# Tuning a nanobody against a Roadblock/LAMTOR2 domain protein

The target is a Roadblock/LAMTOR2 domain-containing protein, or possibly one domain of it, from the melanogaster group of fruit flies. The site combines helix, strand and loop, and offers both side chains and exposed backbone to a binder.

Target sequence: MPRDSVQETFNRLTELPGVMGAILVDGSGTVLRSNVNESASQVYANRLVQLVTMSRDLVRDVEPSDDLAYVRLRTRKQELMVATESQHTIIVIQDVQSLDQTRRSTSASARNSTAYDRGSVS

Starting nanobody: QVQLQESGGGLVQAGGSLRLSCAVSGSSVSSLDFDWYRQAPGKQRELVASLYSTGSTNYADSVKGRFTITRDNAKNTVYLQMNSLKPEDTAVYYCHALKGSESYRGRGKRYWGQGTQVTVSS

Computed backbone of the complex, before any changes:
Amino acid sequence: MPRDSVQETFNRLTELPGVMGAILVDGSGTVLRSNVNESASQVYANRLVQLVTMSRDLVRDVEPSDDLAYVRLRTRKQELMVATESQHTIIVIQDVQSLDQTRRSTSASARNSTAYDRGSVS
Amino acid sequence: QVQLQESGGGLVQAGGSLRLSCAVSGSSVSSLDFDWYRQAPGKQRELVASLYSTGSTNYADSVKGRFTITRDNAKNTVYLQMNSLKPEDTAVYYCHALKGSESYRGRGKRYWGQGTQVTVSS
């Protein structure tokens, strides 16, 4: 990852429509930055960093030359995206109804080809 | 309400130094995360330095070793010490702050100063 991209990525994510919040966590599990409630941020960070670690281990156990890209959890109300970059973890919390509406609109527009990877700051 | 007011910009010769100030009202600096951004004419706004509420800092590679972000809780002010200035540092510098949401589903708030011009002559 380019240097300084994790903070720029955090800022961009907090501005996206449908994103209810984002949390930036360091390699020790400390919340560095969050636009989410402080208590909620600590709960998310503690549990999701553990989930990412387990998920990475699974991916590596099945295919050692692979690596975890991100974890996406869909609940009845939210979708959580959790990714690691360098020594940081970024957690994004999205509203389900906003996501479903966006995905339906994109499909209705008949977008068949994937655009360039815009998810990474490069 | 939180308000940010920058000061300390001006004209300086290359190799010189300036210290920018961001006076904060409406909240304690210790409860907020801070960034300094800069924007040169015709270019996108660039993240320069970050100060997390934990005290940790991060810098853009272009300024690392030359710029230092600090805060003074007694004066409720954030500083950007800029040393070894170069013509390419010429820009409007903006103070930016982030406060976490008080509600579980709300977004945190972002605050911007008005900016202060820094001009570095060769």

Every structure and outcome here is computed by a model rather than measured in an experiment. Residues are numbered sequentially along each chain, not by an antibody scheme.

At the start, the binder's CDR1 residues D33 and D35 form salt bridges with target R33, and its framework meets target Q7, E8 and N11. Its CDR3 hydrogen-bonds to the backbone of target N35. Each round makes one or more swaps in the binder, always starting from, and compared with, the best design so far.

## Round 1: N58T, L98I and Y104P

Is it true that N58T, L98I and Y104P together would leave binding unaffected?

Prediction: No, binding would drop sharply.

Beforehand, binder L98 rests against target F10 and R33, binder Y104 lies on target A40, and binder N58 grazes target D4. The variant has no reliable pose. Proline may distort CDR3, but the swaps cannot be judged separately, and all are discarded.

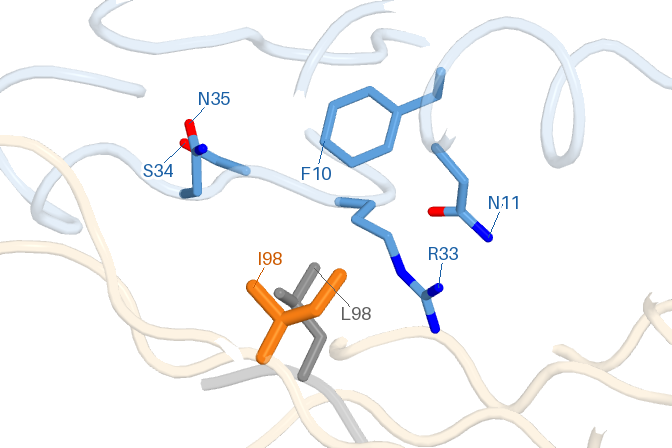
L98I near target F10, R33 and N35, with the old side chain gray, the new one orange and target residues blue. The close-ups each come from a single predicted structure, whose polar contacts are dashed; the text follows the consensus of the predictions, so the two can differ.

## Round 2: G100S, Y104M and G106N

Is binding preserved, improved or reduced following G100S, Y104M and G106N?

Prediction: Greatly reduced.

These CDR3 swaps remove the ring lying on target A40 and replace glycines that only brush the area around target N35. Glycine permits unusual backbone bends, so loop shape may suffer, but there is no trustworthy pose to check. The starting design stays.

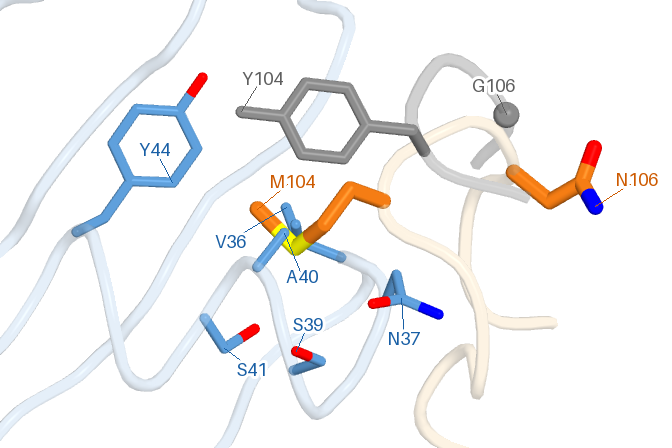
Y104M and G106N laid onto the earlier pose, near target N37, S39, A40 and Y44.

## Round 3: L51A, Y59R and G106A

Are L51A, Y59R and G106A likely to hurt the interaction?

Prediction: Yes, they likely hurt it badly.

Binder L51 and Y59 in CDR2 and G106 in CDR3 hardly reach the target, yet the variant cannot be placed with confidence. The contacts do not explain this loss, and the swaps are dropped.

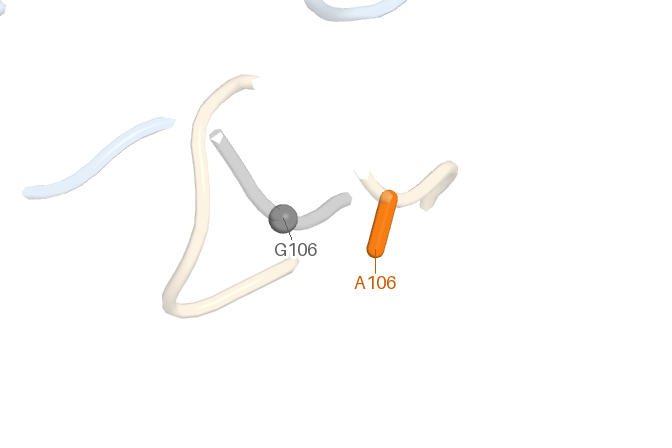
G106A, with no target residue close enough to be drawn.

## Round 4: Y52E

Does Y52E cost us anything in binding?

Prediction: Yes, a great deal of binding is lost.

In CDR2, Y52 hydrogen-bonds to target Q7 and leans on target L32 and R33. Glutamate might seem a natural partner for that arginine, but no dependable pose emerges. In this version of the binder, an added acid apparently cannot make up for the ring, so the swap is set aside.

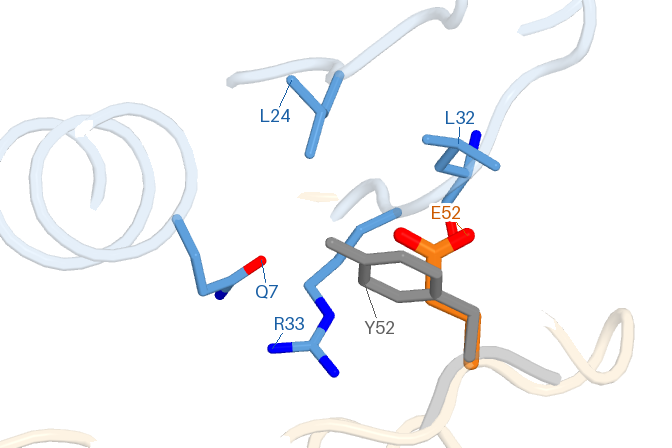
Y52E laid onto the earlier pose, near target Q7, L32 and R33.

## Round 5: R107F

Is it true that R107F would leave binding unaffected?

Prediction: No, binding would rise.

In CDR3, R107 hydrogen-bonds to the backbone of target T14, L16 and V19. Phenylalanine instead settles against target M20, G21, V36 and I93, and covering this nonpolar patch probably outweighs the lost bonds. Binder L98 also gains contact with target S34 and N35, and binder Y104 with target S39. R107F is carried forward.

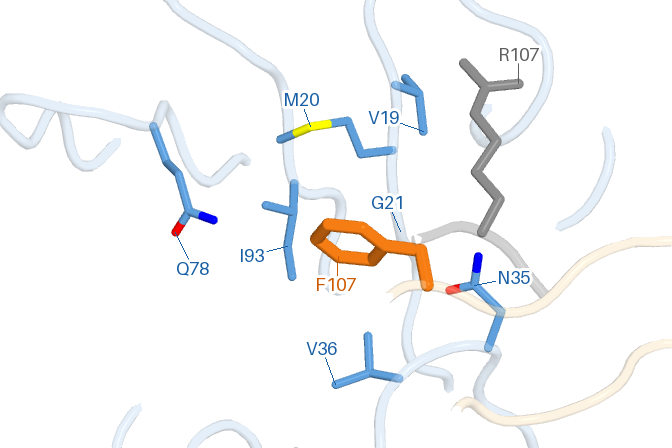
R107F with target M20, G21, V36 and I93.

## Round 6: R110Q

Is binding preserved, improved or reduced following R110Q?

Prediction: Reduced, by a wide margin.

In the best design so far, CDR3 residue R110 only skims target T14 and E15. With glutamine, the pose becomes uncertain. This particular design may rely on attraction to the acidic target E15, though such light contact hardly explains the size of the drop. The swap is not kept.

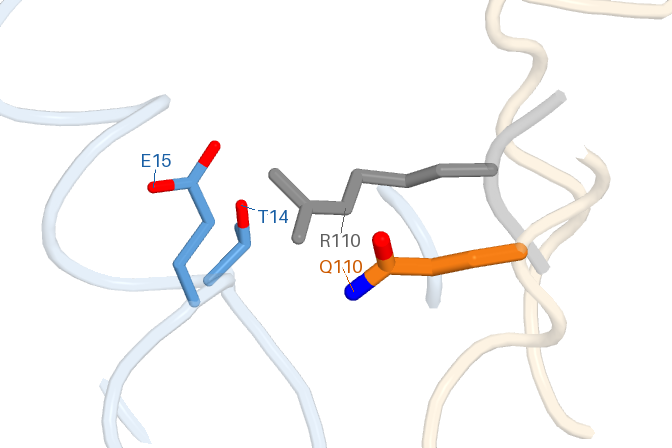
R110Q beside target T14 and E15.

## Round 7: R110K

Could you say whether R110K is likely to hurt the interaction?

Prediction: No, the interaction probably stays about the same.

Lysine keeps the positive charge and, where arginine makes only light contact, forms a hydrogen bond with target T14 and a salt bridge with target E15. These bring no clear gain, perhaps because polar groups must give up water to pair. The binder retains R110.

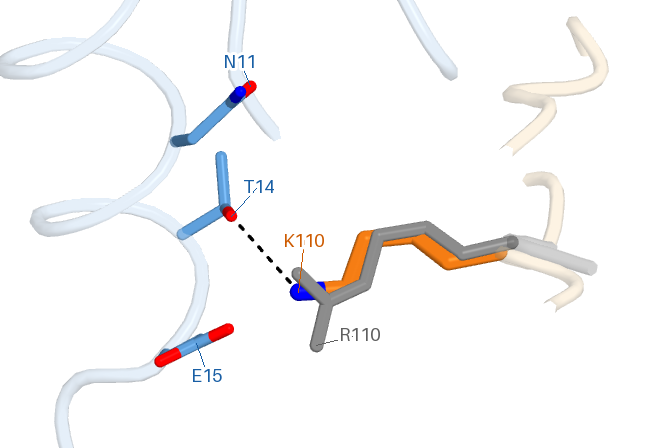
R110K beside target N11, T14 and E15.

## Round 8: F107V

Does F107V cost us anything in binding?

Prediction: Yes, the loss is large.

Valine still touches target M20 but no longer covers target G21, V36 or I93. Binder L98 also loses its contact with target S34, and binder G108 loses a backbone hydrogen bond to target N35. Valine is nonpolar but seems too short to span the patch, so F107 stays.

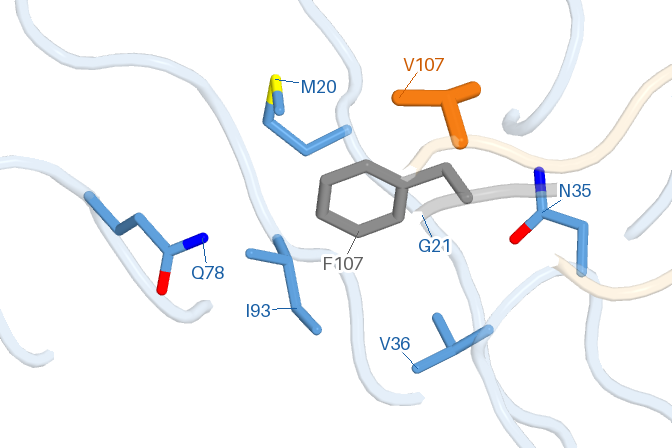
F107V with target M20, G21, V36 and I93.

## Round 9: N58Q

Is it true that N58Q would leave binding unaffected?

Prediction: Yes, essentially unaffected.

In CDR2, N58 sits at the fringe of the interface, just reaching target S5 and Q7. The longer glutamine finds no lasting contact, which suggests that neither amide contributes much here. The best design so far is unchanged.

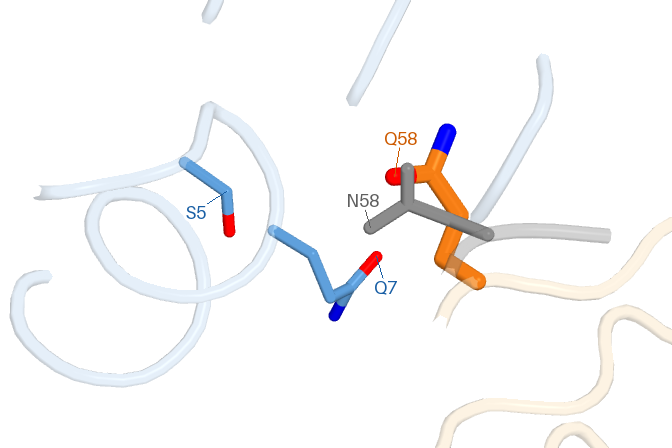
N58Q near target S5 and Q7.

## Round 10: F107L

Is binding preserved, improved or reduced following F107L?

Prediction: Strongly reduced.

Leucine is larger than valine, yet it too keeps only target M20 from the patch, and binder L98 and G108 suffer the same losses as in round 8. The likely lesson is that shape matters: a broad, flat ring covers this surface as these branched chains cannot. F107 remains.

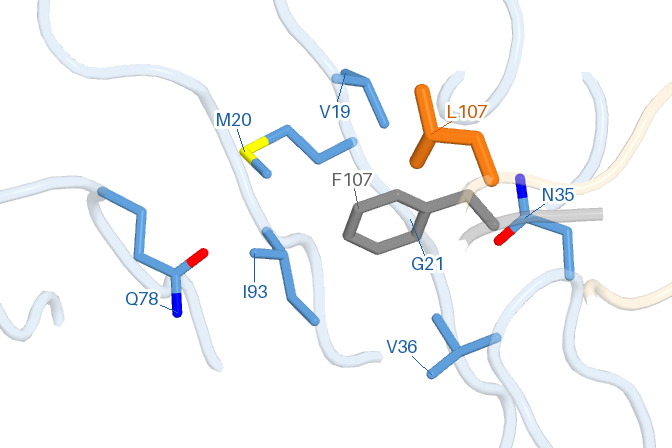
F107L with target V19, M20, G21, V36 and I93.

## Round 11: S101N

Is S101N likely to hurt the interaction?

Prediction: Yes, it likely does serious harm.

In CDR3, S101 uses its backbone to hydrogen-bond with target N35 and N37. Asparagine has the same backbone atoms but yields no convincing pose. Its bigger side chain may crowd this close approach or favor another loop shape. Serine is retained.

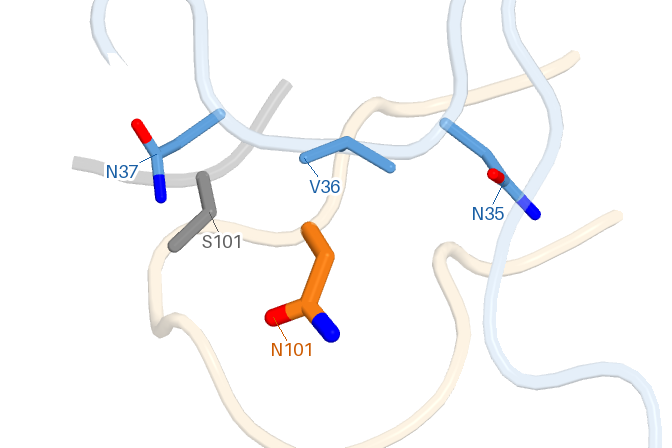
S101N beside target N35, V36 and N37.

## Round 12: S101K, E102S and Y104E

Do S101K, E102S and Y104E cost us anything in binding?

Prediction: Yes, they cost a lot.

Before the swaps, the backbone of binder S101 and E102 holds target N37, with S101 also bonding to target N35, while binder Y104 lies across target N37, S39 and A40. Afterward, the binder has no well-defined placement. The missing ring, the altered charges or a shifted backbone could each be responsible. None of the swaps is kept.

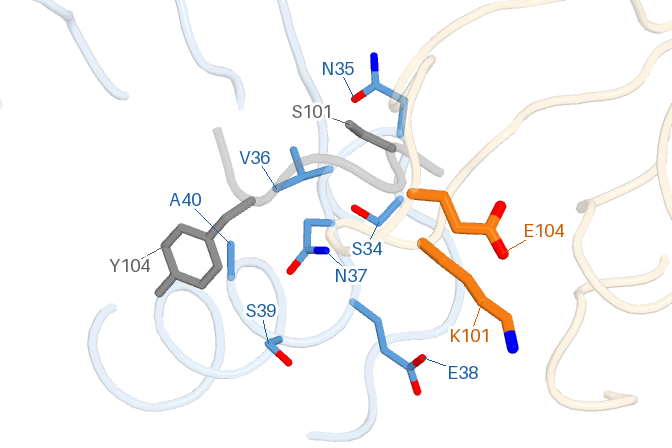
S101K and Y104E laid onto the earlier pose, along target S34 through A40.

## Round 13: G100R

Is it true that G100R would leave binding unaffected?

Prediction: No, binding would increase.

In CDR3, G100 makes only glancing contact with target S34, N35 and V36. Arginine presses against target S34, so the gain plausibly comes from a long side chain covering surface that glycine leaves open. No salt bridge appears. G100R joins R107F in the best design so far.

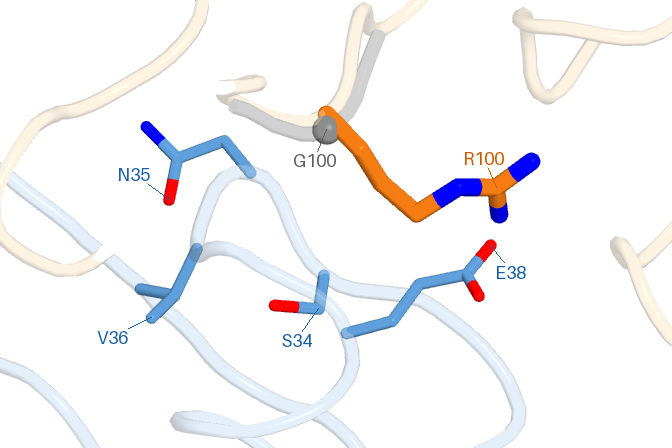
G100R near target S34, N35, V36 and E38.

## Round 14: D33V, L51I and G108S

Is binding preserved, improved or reduced following D33V, L51I and G108S?

Prediction: Heavily reduced.

The nanobody adopts a different pose. Its residue 33 moves from target R33 to P64, its residue 108 trades target N35 for R60, D61 and P64, and its residue 51 loses a faint contact with target R33. Serine may upset the original backbone pairing, although this round does not isolate it. All three swaps are dropped.

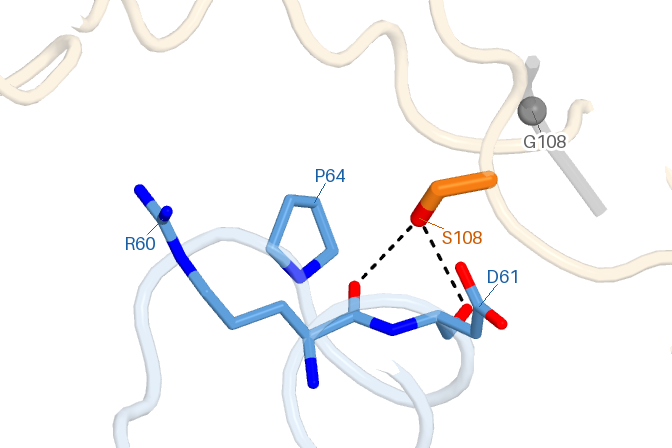
G108S near target R60, D61 and P64, with the old binder laid onto the new pose.

## Round 15: D33A, Y52E and R110Q

Could you say whether D33A, Y52E and R110Q are likely to hurt the interaction?

Prediction: No, together they should actually help.

Binder A33 rests on target R33, as the aspartate does. Binder E52 keeps tyrosine's contacts with target Q7, L32 and R33 and adds a salt bridge to that arginine. Binder Q110 keeps a hydrogen bond to target T14 but gives up the salt bridge that R110 makes with target E15 in the preceding design. Binder N58 now lies against target Q7.

Y52E and R110Q each fare badly alone in earlier designs, so context matters. Perhaps removing binder D33 lets E52 approach without crowding acids around target R33, but G100R is also present now, and no single swap earns the credit. All three are carried forward.

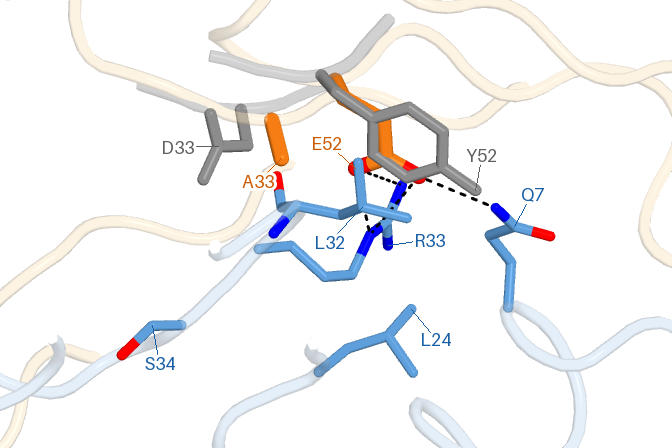
Y52E and D33A with target Q7, L32, R33 and S34.

## Round 16: G108L

Does G108L cost us anything in binding?

Prediction: Yes, binding falls steeply.

In CDR3, the backbone of G108 hydrogen-bonds to target N35. With leucine, no credible pose is found. This close fit probably needs glycine's small size or backbone freedom, which is also consistent with round 14. Glycine stays.

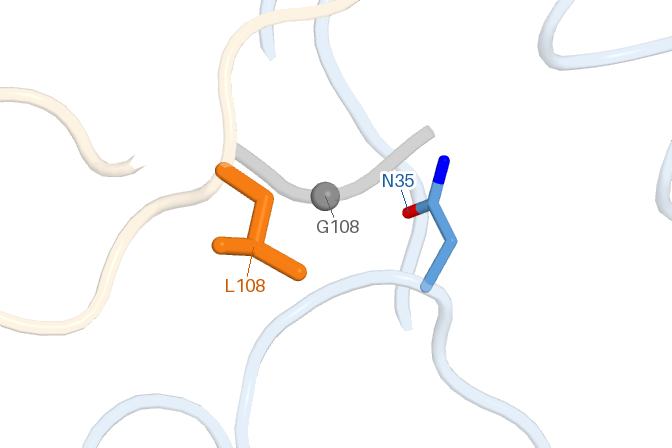
G108L beside target N35.

## The resulting design

The overall best comes from round 15 and carries D33A, Y52E, G100R, R107F and R110Q. It is predicted to bind far better than the starting nanobody, with a confidently modelled interface.

Final sequence: QVQLQESGGGLVQAGGSLRLSCAVSGSSVSSLAFDWYRQAPGKQRELVASLESTGSTNYADSVKGRFTITRDNAKNTVYLQMNSLKPEDTAVYYCHALKRSESYRGFGKQYWGQGTQVTVSS

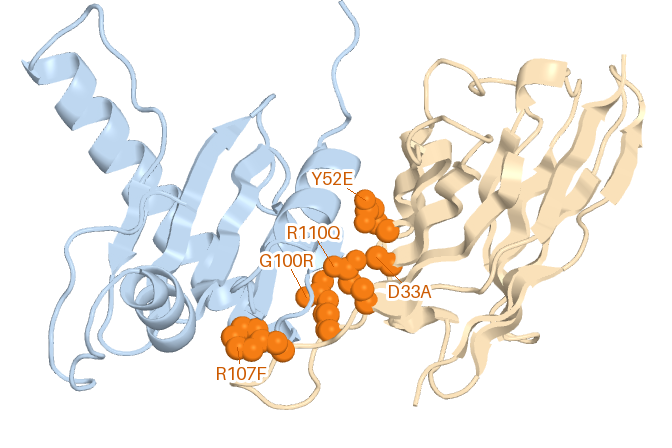
The whole final complex, with the target pale blue, the binder pale orange and side chains that differ from the start as orange spheres.

## What this target wants from a binder

The predictions favor an aromatic ring at binder position 107, covering target M20, G21, V36 and I93. Phenylalanine outperforms arginine, and valine and leucine are poor substitutes. They also favor arginine over glycine at binder position 100, where it finally rests on target S34 and E38.

Around target N35 and N37, the modelled interface depends on backbone hydrogen bonds from binder S101, E102 and G108. Keep serine at 101 and glycine at 108, and avoid added bulk at either. Binder L98 and Y104 supply packing nearby and, like G106, seem prudent to keep, although they are changed only in combinations.

At target R33, the favored arrangement is acidic binder D35 and E52 with a small A33, while framework Y37 and L47 hold the target helix at Q7, E8 and N11. Binder position 110 offers a polar side chain to target T14. The predictions support E52 and Q110 together in a design that also has A33 and R100, so avoid treating either as an improvement on its own.